Mutating a minibinder against 6-carboxy-5,6,7,8-tetrahydropterin synthase

The target is 6-carboxy-5,6,7,8-tetrahydropterin synthase from Clostridia.

Target sequence: MYRLTVKGSFSAAHRLPDHPSPCSRLHGHNWEVAVTVIGEELGPDGMLLDFAVLKQILREVLAKLDHQYLNELPPFGKEFPPTAENLARYIYHEVAARLASYSAVTLQEVRVGESPSAWVVYTP

Starting binder sequence: GISFSFGEDINWDIEFEDEEDARRVMRESREAMEEAGLDPFDEDRPEERARFMRDFMRNFLARR

This is the structural model for those sequences.
């Protein structure tokens, strides 16, 4: 069993109006993301999946979020607020959809960090 | 598990006055990064992007 992880980041603004102050303020910061895929079967090149492929998939997903005000970016809104938890879930499903043609791997988890000391892990 | 870190203290967190301010600053910082020749998604140099954004936001706050 092999596990592959790649990292990415983006910058975005958001607010959580129903959260206790100061987290309800409209603010922006860096977001860190890591995605982990799992599998057992290596290809003829000895790789489970090319890191460049996984990095490109993550880049495409994060490019949609980067330099956005997330609260106005579908699917985020009142019913799906842009929390770290919901970002991790959103990113998971977006990456999983792009991995569908790679039958040797399964998306295991997505990690989303609001800071070096605070992150969420999503596994369905 | 993976440690999420930019190494030194190069994170930034700023408050915006309103949604128009947030949208404008996000757009302007993206444009400034591109003008500086930084690829916003170059995963080989995540610290350079973070440092650029921190410095940009610091200057933005100074202009208020």
């Amino acid at each position: 069993m092999y596990r592959l992880t790649v990292k990415g980041s983006f910058s975005a603004a958001h607010r959580l109006p129903d959260h206790p102050s100061p987290c309800s303020r409209l603010h922006g910061h860096n977001w860190e993301v890591a995605v982990t895929v799992i599998g057992e079967e290596l290809g003829p090149d000895g790789m489970l999946l090319d890191f460049a492929v996984l990095k490109q998939i993550l880049r495409e997903v994060l490019a949609k979020l980067d330099h956005q005000y997330l609260n106005e970016l579908p699917p985020f809104g009142k019913e799906f607020p842009p929390t770290a938890e919901n970002l991790a879930r959103y990113i998971y499903h977006e990456v999983a959809a792009r991995l569908a043609s790679y039958s040797a791997v399964t998306l295991q988890e997505v990690r989303v960090g609001e800071s070096p000391s605070a992150w969420v892990v999503y596994t369905p | 598990g993976i440690s999420f870190s930019f190494g030194e203290d190069i994170n930034w967190d700023i408050e915006f006055e309103d949604e128009e301010d947030a949208r404008r600053v996000m757009r302007e910082s993206r444009e400034a990064m591109e003008e500086a020749g930084l690829d916003p998604f170059d995963e080989d140099r995540p610290e350079e992007r973070a440092r650029f954004m921190r410095d940009f936001m610091r200057n933005f706050l100074a202009r208020r």

All structures and binding changes described here are computational predictions, not laboratory measurements.

1. E15D shortens Glu15 in the binder's second strand, which lies against target Arg25 and forms a salt bridge with it. Set beside the parent sequence, here the starting binder, the variant is predicted to bind about the same. Asp15 loses the bridge and only grazes target Leu26 and His27, suggesting that this charge pair contributes little. The mutation is not kept.

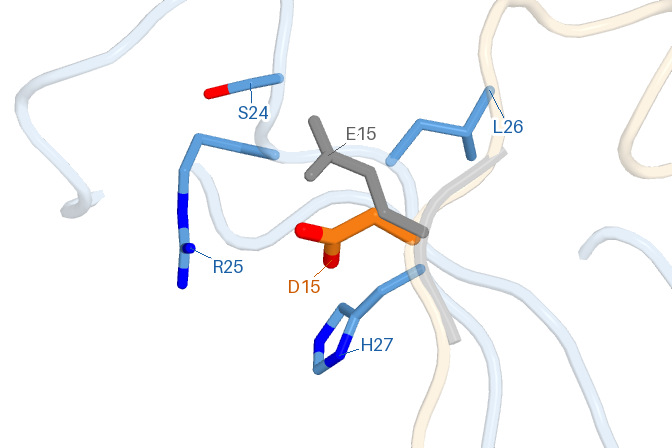
E15D beside target Ser24, Arg25, Leu26 and His27, with the old side chain gray, the new one orange and target residues blue. Throughout, dashed lines are the polar contacts of just the one model drawn; the text follows the consensus of the predictions, so the two can differ.

2. This variant combines W12F, S29Y and F41D. Binder Trp12, in the second strand, covers target Ser11, Gly28, His29 and Asn30; first-helix Ser29 hydrogen-bonds to target His67; and loop residue Phe41 rests on target Ala63. The modelled interface is plausibly far less stable. No reliable binding arrangement emerges. Lost nonpolar surface or crowding by tyrosine could be responsible, and the parent sequence stays.

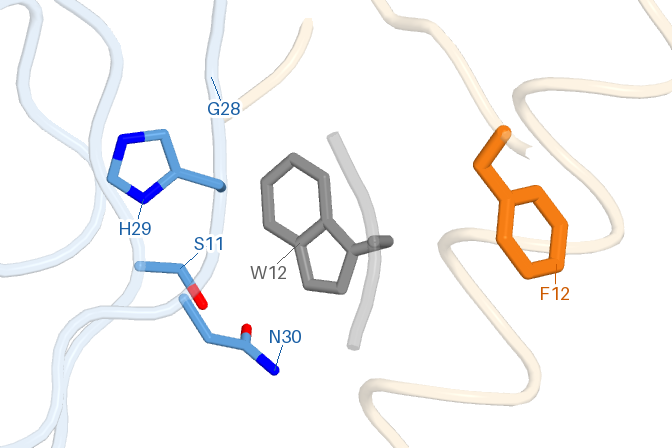
W12F laid onto the parent's pose, with target Ser11, Gly28, His29 and Asn30.

3. F16M comes with S29N and F41W. The binder's second-strand Phe16 pairs its backbone with target Leu26 and also touches Ala13, His27 and Gly28 there; binder Ser29 and Phe41 meet target His67 and Ala63. Against the target, the variant is predicted to perform worse than the parent sequence and is dropped. Its placement is uncertain, though flexible methionine may be a poor substitute for a flat ring.

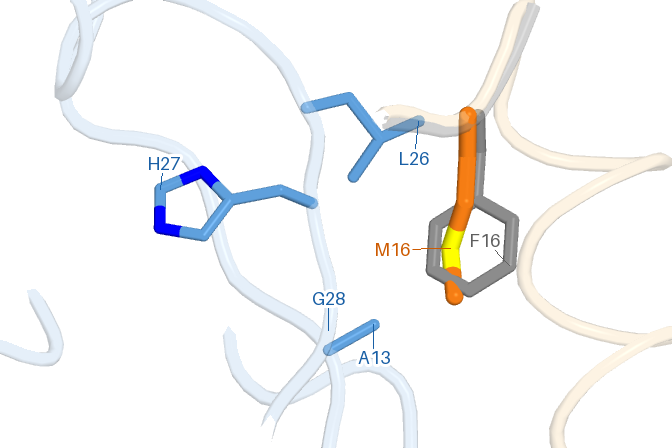
F16M with target Ala13, Leu26, His27 and Gly28.

4. E15D returns alongside D18T and R30K. Binder Glu15 pairs with target Arg25, loop residue Asp18 brushes target Leu26, and first-helix Arg30 leans on target His67. The computed effect on binding is positive, making this the parent sequence. The new residues keep those contacts, this time including the salt bridge. Binder Asp13 also bridges to target Arg25 and binder Arg23 reaches target Tyr69, while binder Phe16 and Glu19 lose their packing against target Gly28 and Leu26, respectively. Such rearrangements may explain the gain, but no single mutation can be credited.

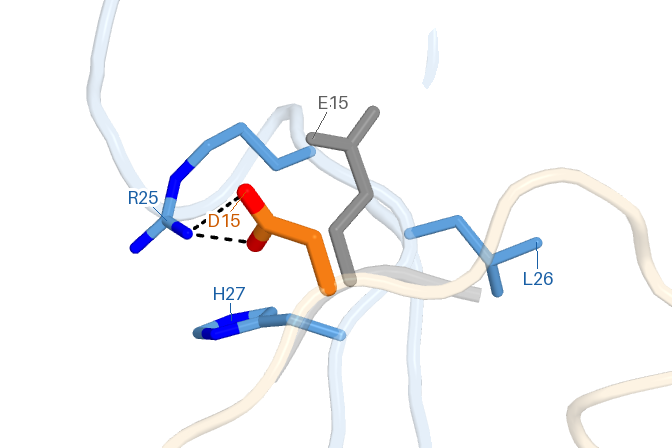
E15D with target Arg25, Leu26 and His27.

5. Next come I14V, E19L and R49K. The binder's second-strand Ile14 pairs backbones with target Gly28, first-helix Glu19 hydrogen-bonds to target Tyr69 near the like-charged target Glu72, and second-helix Arg49 bonds to target Ser9 and Asp66. After these mutations, the binder is expected to bind more loosely, so none is kept. Val14 and Lys49 retain their partners, and Leu19 contacts target Leu26 and Tyr69 without the hydrogen bond. Binder Asn11 and Trp12 lose hydrogen bonds to target Asn30, and binder Asp13 loses its salt bridge. These losses may outweigh any relief of repulsion.

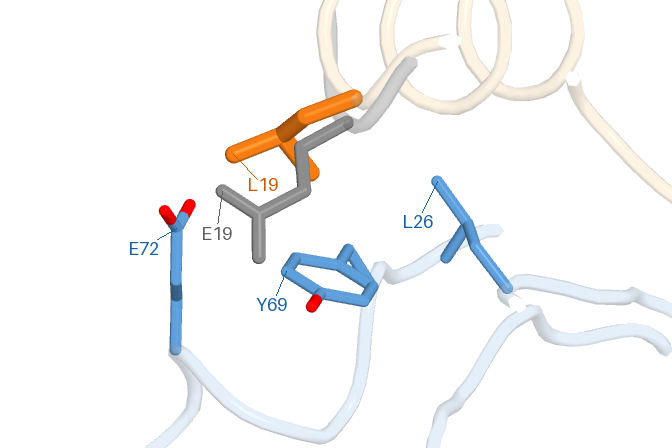
E19L with target Leu26, Tyr69 and Glu72.

6. S5E, D13E and M26Y alter the binder's first-strand Ser5, which skims target Glu32; second-strand Asp13, which engages target Arg25, His27 and His29; and first-helix Met26, seated against target Ala12, Ala13 and His67. The prediction is greatly impaired binding, and the parent sequence stands. The variant has no dependable pose; one possibility is that rigid tyrosine cannot fit where methionine bends.

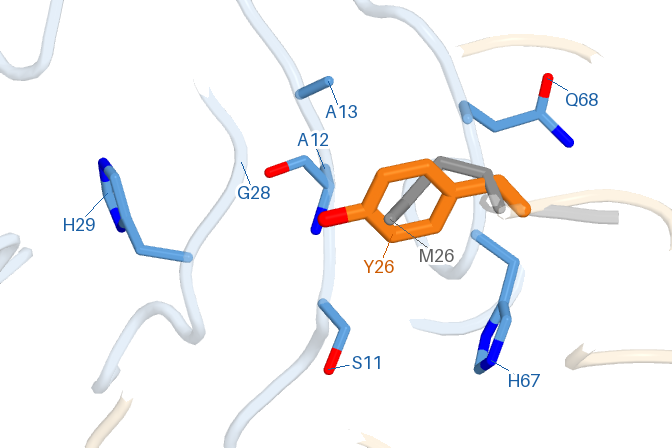
M26Y with target residues including Ala12, Ala13, His67 and Gln68.

7. D13P, R23H and R49H replace binder residues that form salt bridges: Asp13 with target Arg25, first-helix Arg23 with target Glu72, and Arg49 with target Asp66. Compared with the parent sequence, the variant is predicted to bind more weakly and is discarded. Its contacts are unresolved. Histidine is shorter than arginine and mostly neutral, and proline tends to disturb strands, so either kind of change could hurt.

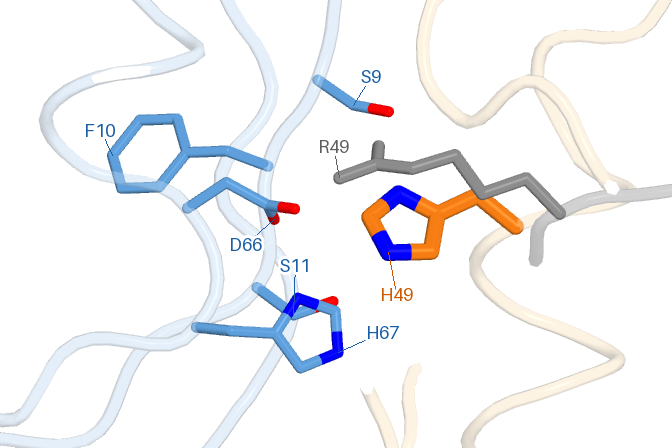
R49H with target Ser9, Phe10, Ser11, Asp66 and His67.

8. W12N, I14T and A22L change binder Trp12 and Ile14, which lie along the target around Gly28, and first-helix Ala22, which touches target Leu26. The interface is predicted to be much less stable, leaving the parent sequence in place. No clear docking geometry results. Removing the broad indole ring may cost packing, and leucine may overfill alanine's space.

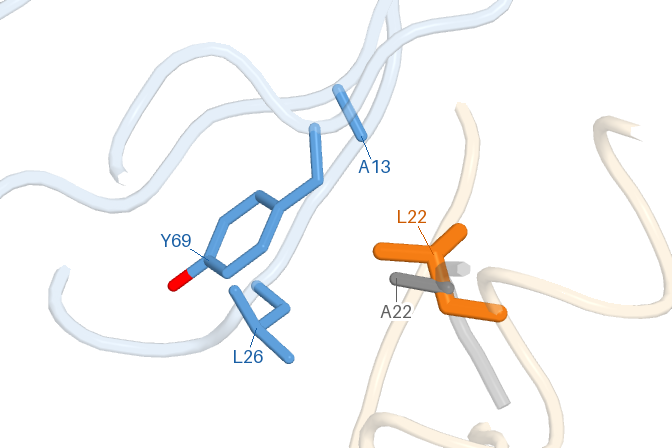
A22L with target Ala13, Leu26 and Tyr69.

9. I14L accompanies the loop mutations D42E and E43R. Binder Ile14 bonds through its backbone to target Gly28, binder Asp42 just reaches target Arg59, and binder Glu43 lies against target Gly8. In the model, the variant performs worse than the parent sequence and is set aside. Its contacts cannot be read reliably, but the charge reversal or the loss of strand-favoring isoleucine might matter.

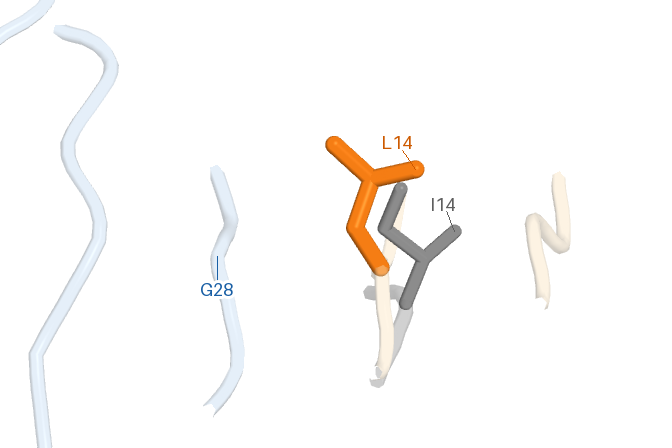
I14L with target Gly28.

10. This variant carries F4D, D13L and E19D. The binder's first-strand Phe4 touches target Lys7, Ala34 and Trp119; binder Asp13 bonds to target Arg25 and His27, and binder Glu19 to target Tyr69. The predicted effect on binding is negative, so the parent sequence remains. Asp19 keeps its contacts, but Asp4 finds no lasting partner and Leu13 makes only glancing contact. The binder shifts, gaining some helix packing while losing hydrogen bonds to target Asn30, which suggests poorer anchoring of its strands.

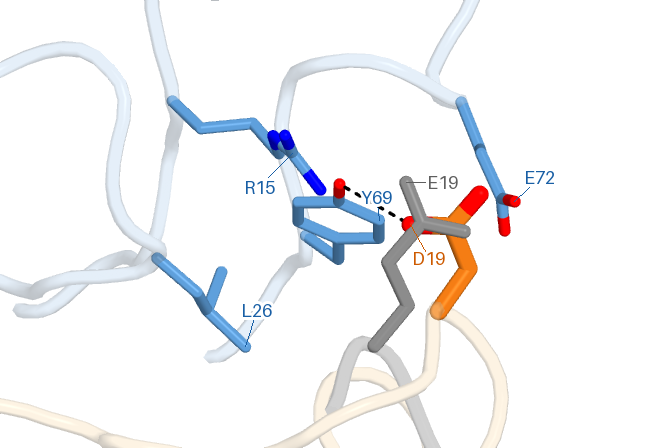
E19D with target Arg15, Leu26, Tyr69 and Glu72.

11. W12N, D13S and M26L replace binder Trp12 and Asp13, both lying against target His29 and its neighbors, and binder Met26, beside target Ala12, Ala13 and His67. The binder is now expected to bind far more loosely, and the variant is dropped. It cannot be placed with confidence. As in variant 8, tryptophan's loss is a suspect, though never an isolated one.

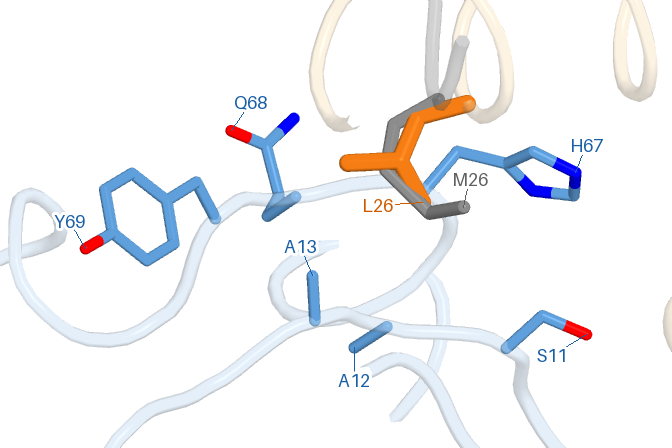
M26L with target residues including Ala12, Ala13 and His67.

12. F4H, N11V and M26S affect binder Phe4, which contacts target Lys7, Ala34 and Trp119; second-strand Asn11, which hydrogen-bonds to target Asn30; and Met26, next to target Ala12, Ala13 and His67. The model reports severely impaired binding, so the parent sequence is retained. No trustworthy pose appears. Serine probably leaves methionine's space unfilled, and valine's side chain cannot hydrogen-bond.

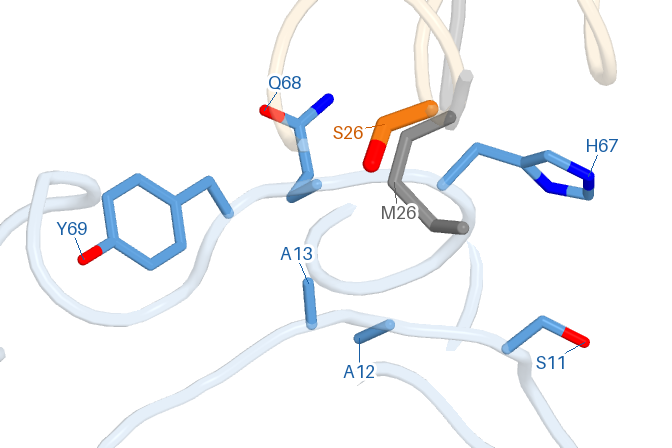
M26S with target Ser11, Ala12, Ala13, His67, Gln68 and Tyr69.

13. K30L alone changes the binder's first-helix lysine that rests against target His67. Versus the parent sequence, the variant has weaker predicted binding and is not kept. Leucine's contacts are uncertain. Since arginine and lysine are both accommodated here, the position seems to prefer a long, flexible chain with a positive tip to a branched hydrophobe.

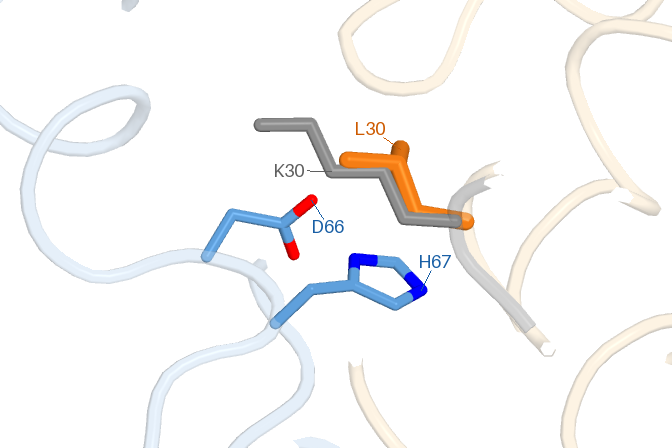
K30L with target Asp66 and His67.

14. F16V, E19F and K30A replace binder Phe16, which touches target Ala13, Leu26 and His27, and binder Glu19 and Lys30, which meet target Tyr69 and His67. The computed interface is plausibly far less stable, and the parent sequence carries on. The binding mode is unclear; smaller side chains at 16 and 30 may leave gaps, and Phe19 cannot reproduce glutamate's hydrogen bond.

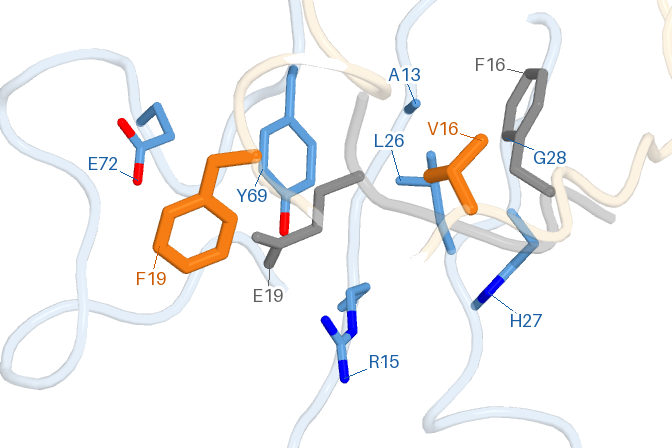
E19F and F16V with target residues including Ala13, Leu26, His27 and Tyr69.

15. Now consider M33F, F41L and P46K. The binder's first-helix Met33 hardly reaches target His67, its loop residue Phe41 contacts target Arg59, Ala63 and Asp66, and its second-helix Pro46 has no consistent partner. The variant is predicted to outperform the parent sequence and replaces it. Phe33 settles against target His67, Leu41 adds target Phe10 and Leu62 to its neighbors, and Lys46 forms a salt bridge with target Glu32. Binder Ile10 gains a backbone hydrogen bond to target Asn30, although binder Asp13 loses its salt bridge. Closer packing and charge pairing may both contribute.

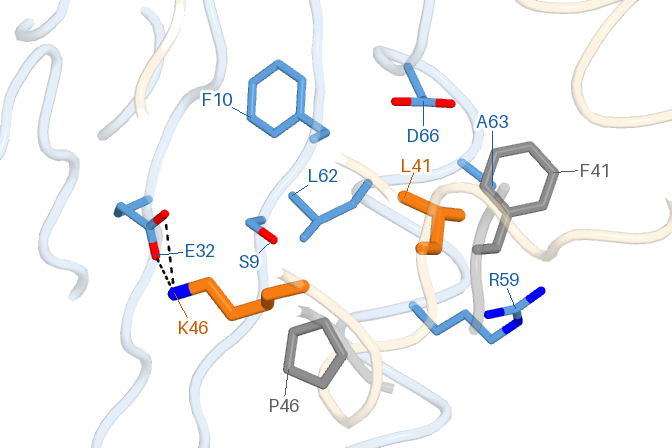
F41L and P46K with target residues including Phe10, Glu32, Arg59 and Leu62.

16. F16H, E19Y and R49L change binder Phe16, which lies on target Leu26 and His27; Glu19, now bonded to target Arg15 and Tyr69; and Arg49, which hydrogen-bonds to target Ser9. The calculation gives strongly impaired binding, and the mutations are discarded. With no settled pose, the cause is conjecture: the variant removes charged bonding groups and makes a nonpolar contact more polar.

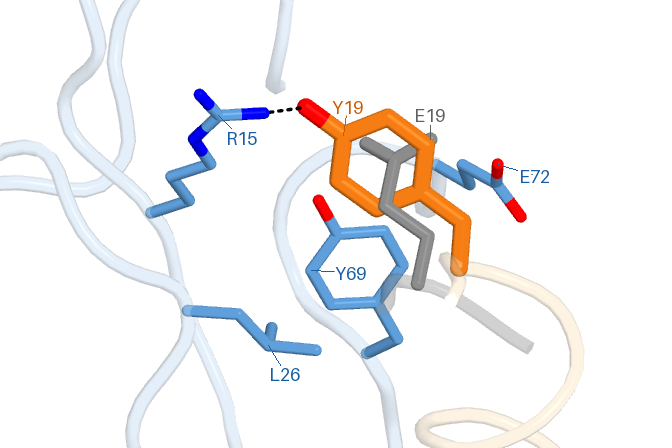
E19Y with target Arg15, Leu26, Tyr69 and Glu72.

17. W12F and D13E join the reversion L41F. Binder Trp12 spans target Ser11 and Gly28 through Asn30, binder Asp13 now only skims target His27 through His29, and binder Leu41 sits among target Phe10, Arg59, Leu62, Ala63 and Asp66. The binder is expected to hold on much more loosely, so the parent sequence stays. Phe12 misses target Gly28, Phe41 misses target Phe10, and binder Ile10 and Arg49 lose backbone-mediated hydrogen bonds to target Asn30 and Ser9. Shape, beyond hydrophobicity, probably matters at one or both phenylalanine sites.

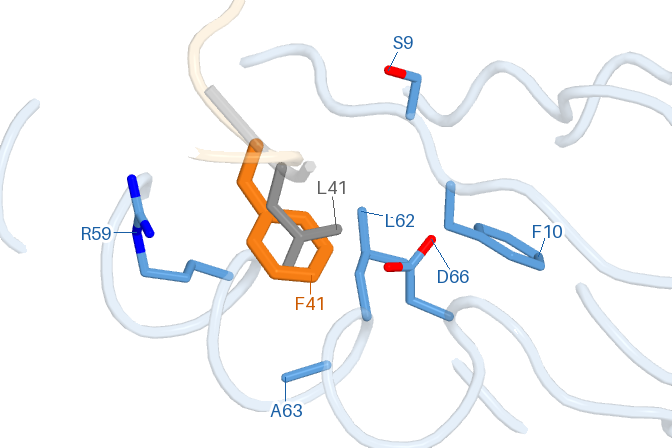
L41F with target Ser9, Phe10, Arg59, Leu62, Ala63 and Asp66.

18. I10Y replaces the binder's second-strand Ile10, whose backbone hydrogen-bonds to target Asn30. The model indicates improved binding, and the variant becomes the parent sequence. Tyr10 makes the same backbone bond and adds no contact. The gain belongs to this mutation, but the contacts do not explain it.

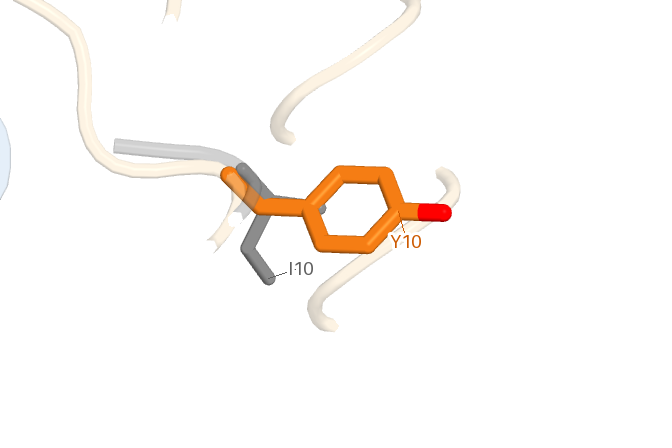
I10Y, with no target residue close enough to be drawn.

19. Y10G, W12F and T18G alter binder Tyr10, bonded to target Asn30; Trp12, lying across target Ser11 and Gly28 through Asn30; and loop residue Thr18, which brushes target Leu26. Relative to the parent sequence, predicted binding is weaker, and the variant is dropped. Gly10 loses the backbone bond, Phe12 again misses target Gly28, and Gly18 remains peripheral. Binder Arg49 also loses its bond to the backbone of target Ser9. Added flexibility and the smaller ring may share responsibility.

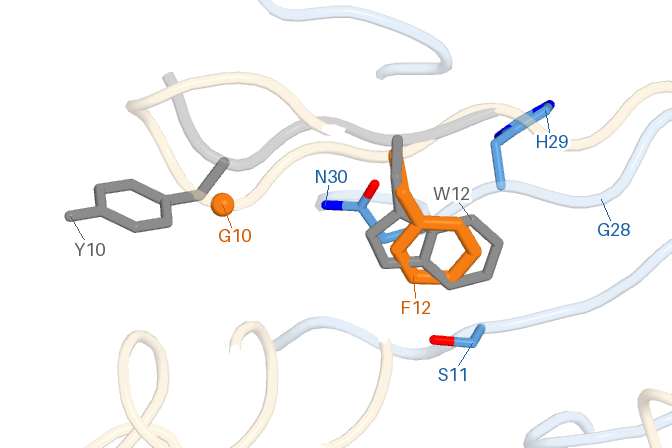
W12F and Y10G with target Ser11, Gly28, His29 and Asn30.

The best design overall is variant 18, which carries I10Y, E15D, D18T, R30K, M33F, F41L and P46K. It is predicted to bind far better than the starting binder, with a confidently modelled interface.

Final sequence: GISFSFGEDYNWDIDFETEEDARRVMRESKEAFEEAGLDPLDEDRKEERARFMRDFMRNFLARR

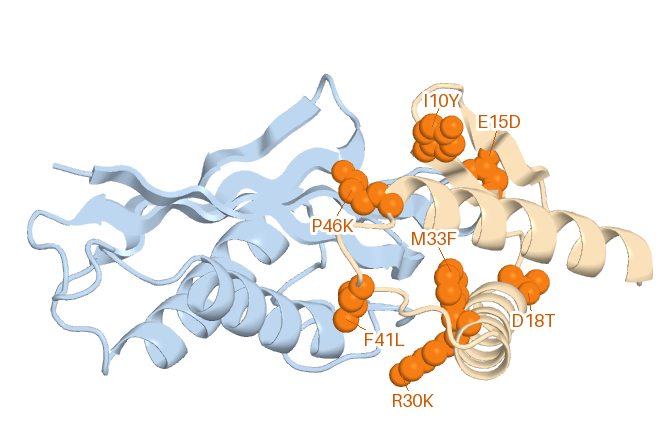
The final complex, with the target pale blue, the binder pale orange and side chains that differ from the start as orange spheres.

The predictions favor a binder whose second strand hydrogen-bonds through its backbone to target Leu26, Gly28 and Asn30, with large aromatics at binder positions 12 and 16. Tyrosine is preferred to isoleucine at 10. In the first helix, they favor small Ala22 against target Leu26, and flexible Met26, small polar Ser29, Lys30 and aromatic Phe33 around target His67. Binder Leu41 fits beside target Phe10 and Leu62. Polar pairs complete the interface: binder Glu19, Arg23, Asp39, Lys46 and Arg49 meet target Tyr69, Glu72, Arg59, Glu32 and Ser9, respectively.

The predictions argue against leucine at binder position 30. They also discourage shrinking binder Trp12 or Phe16 and replacing its Glu19, Met26 or Arg49, although these warnings are less certain because each rests on mutations made in combination.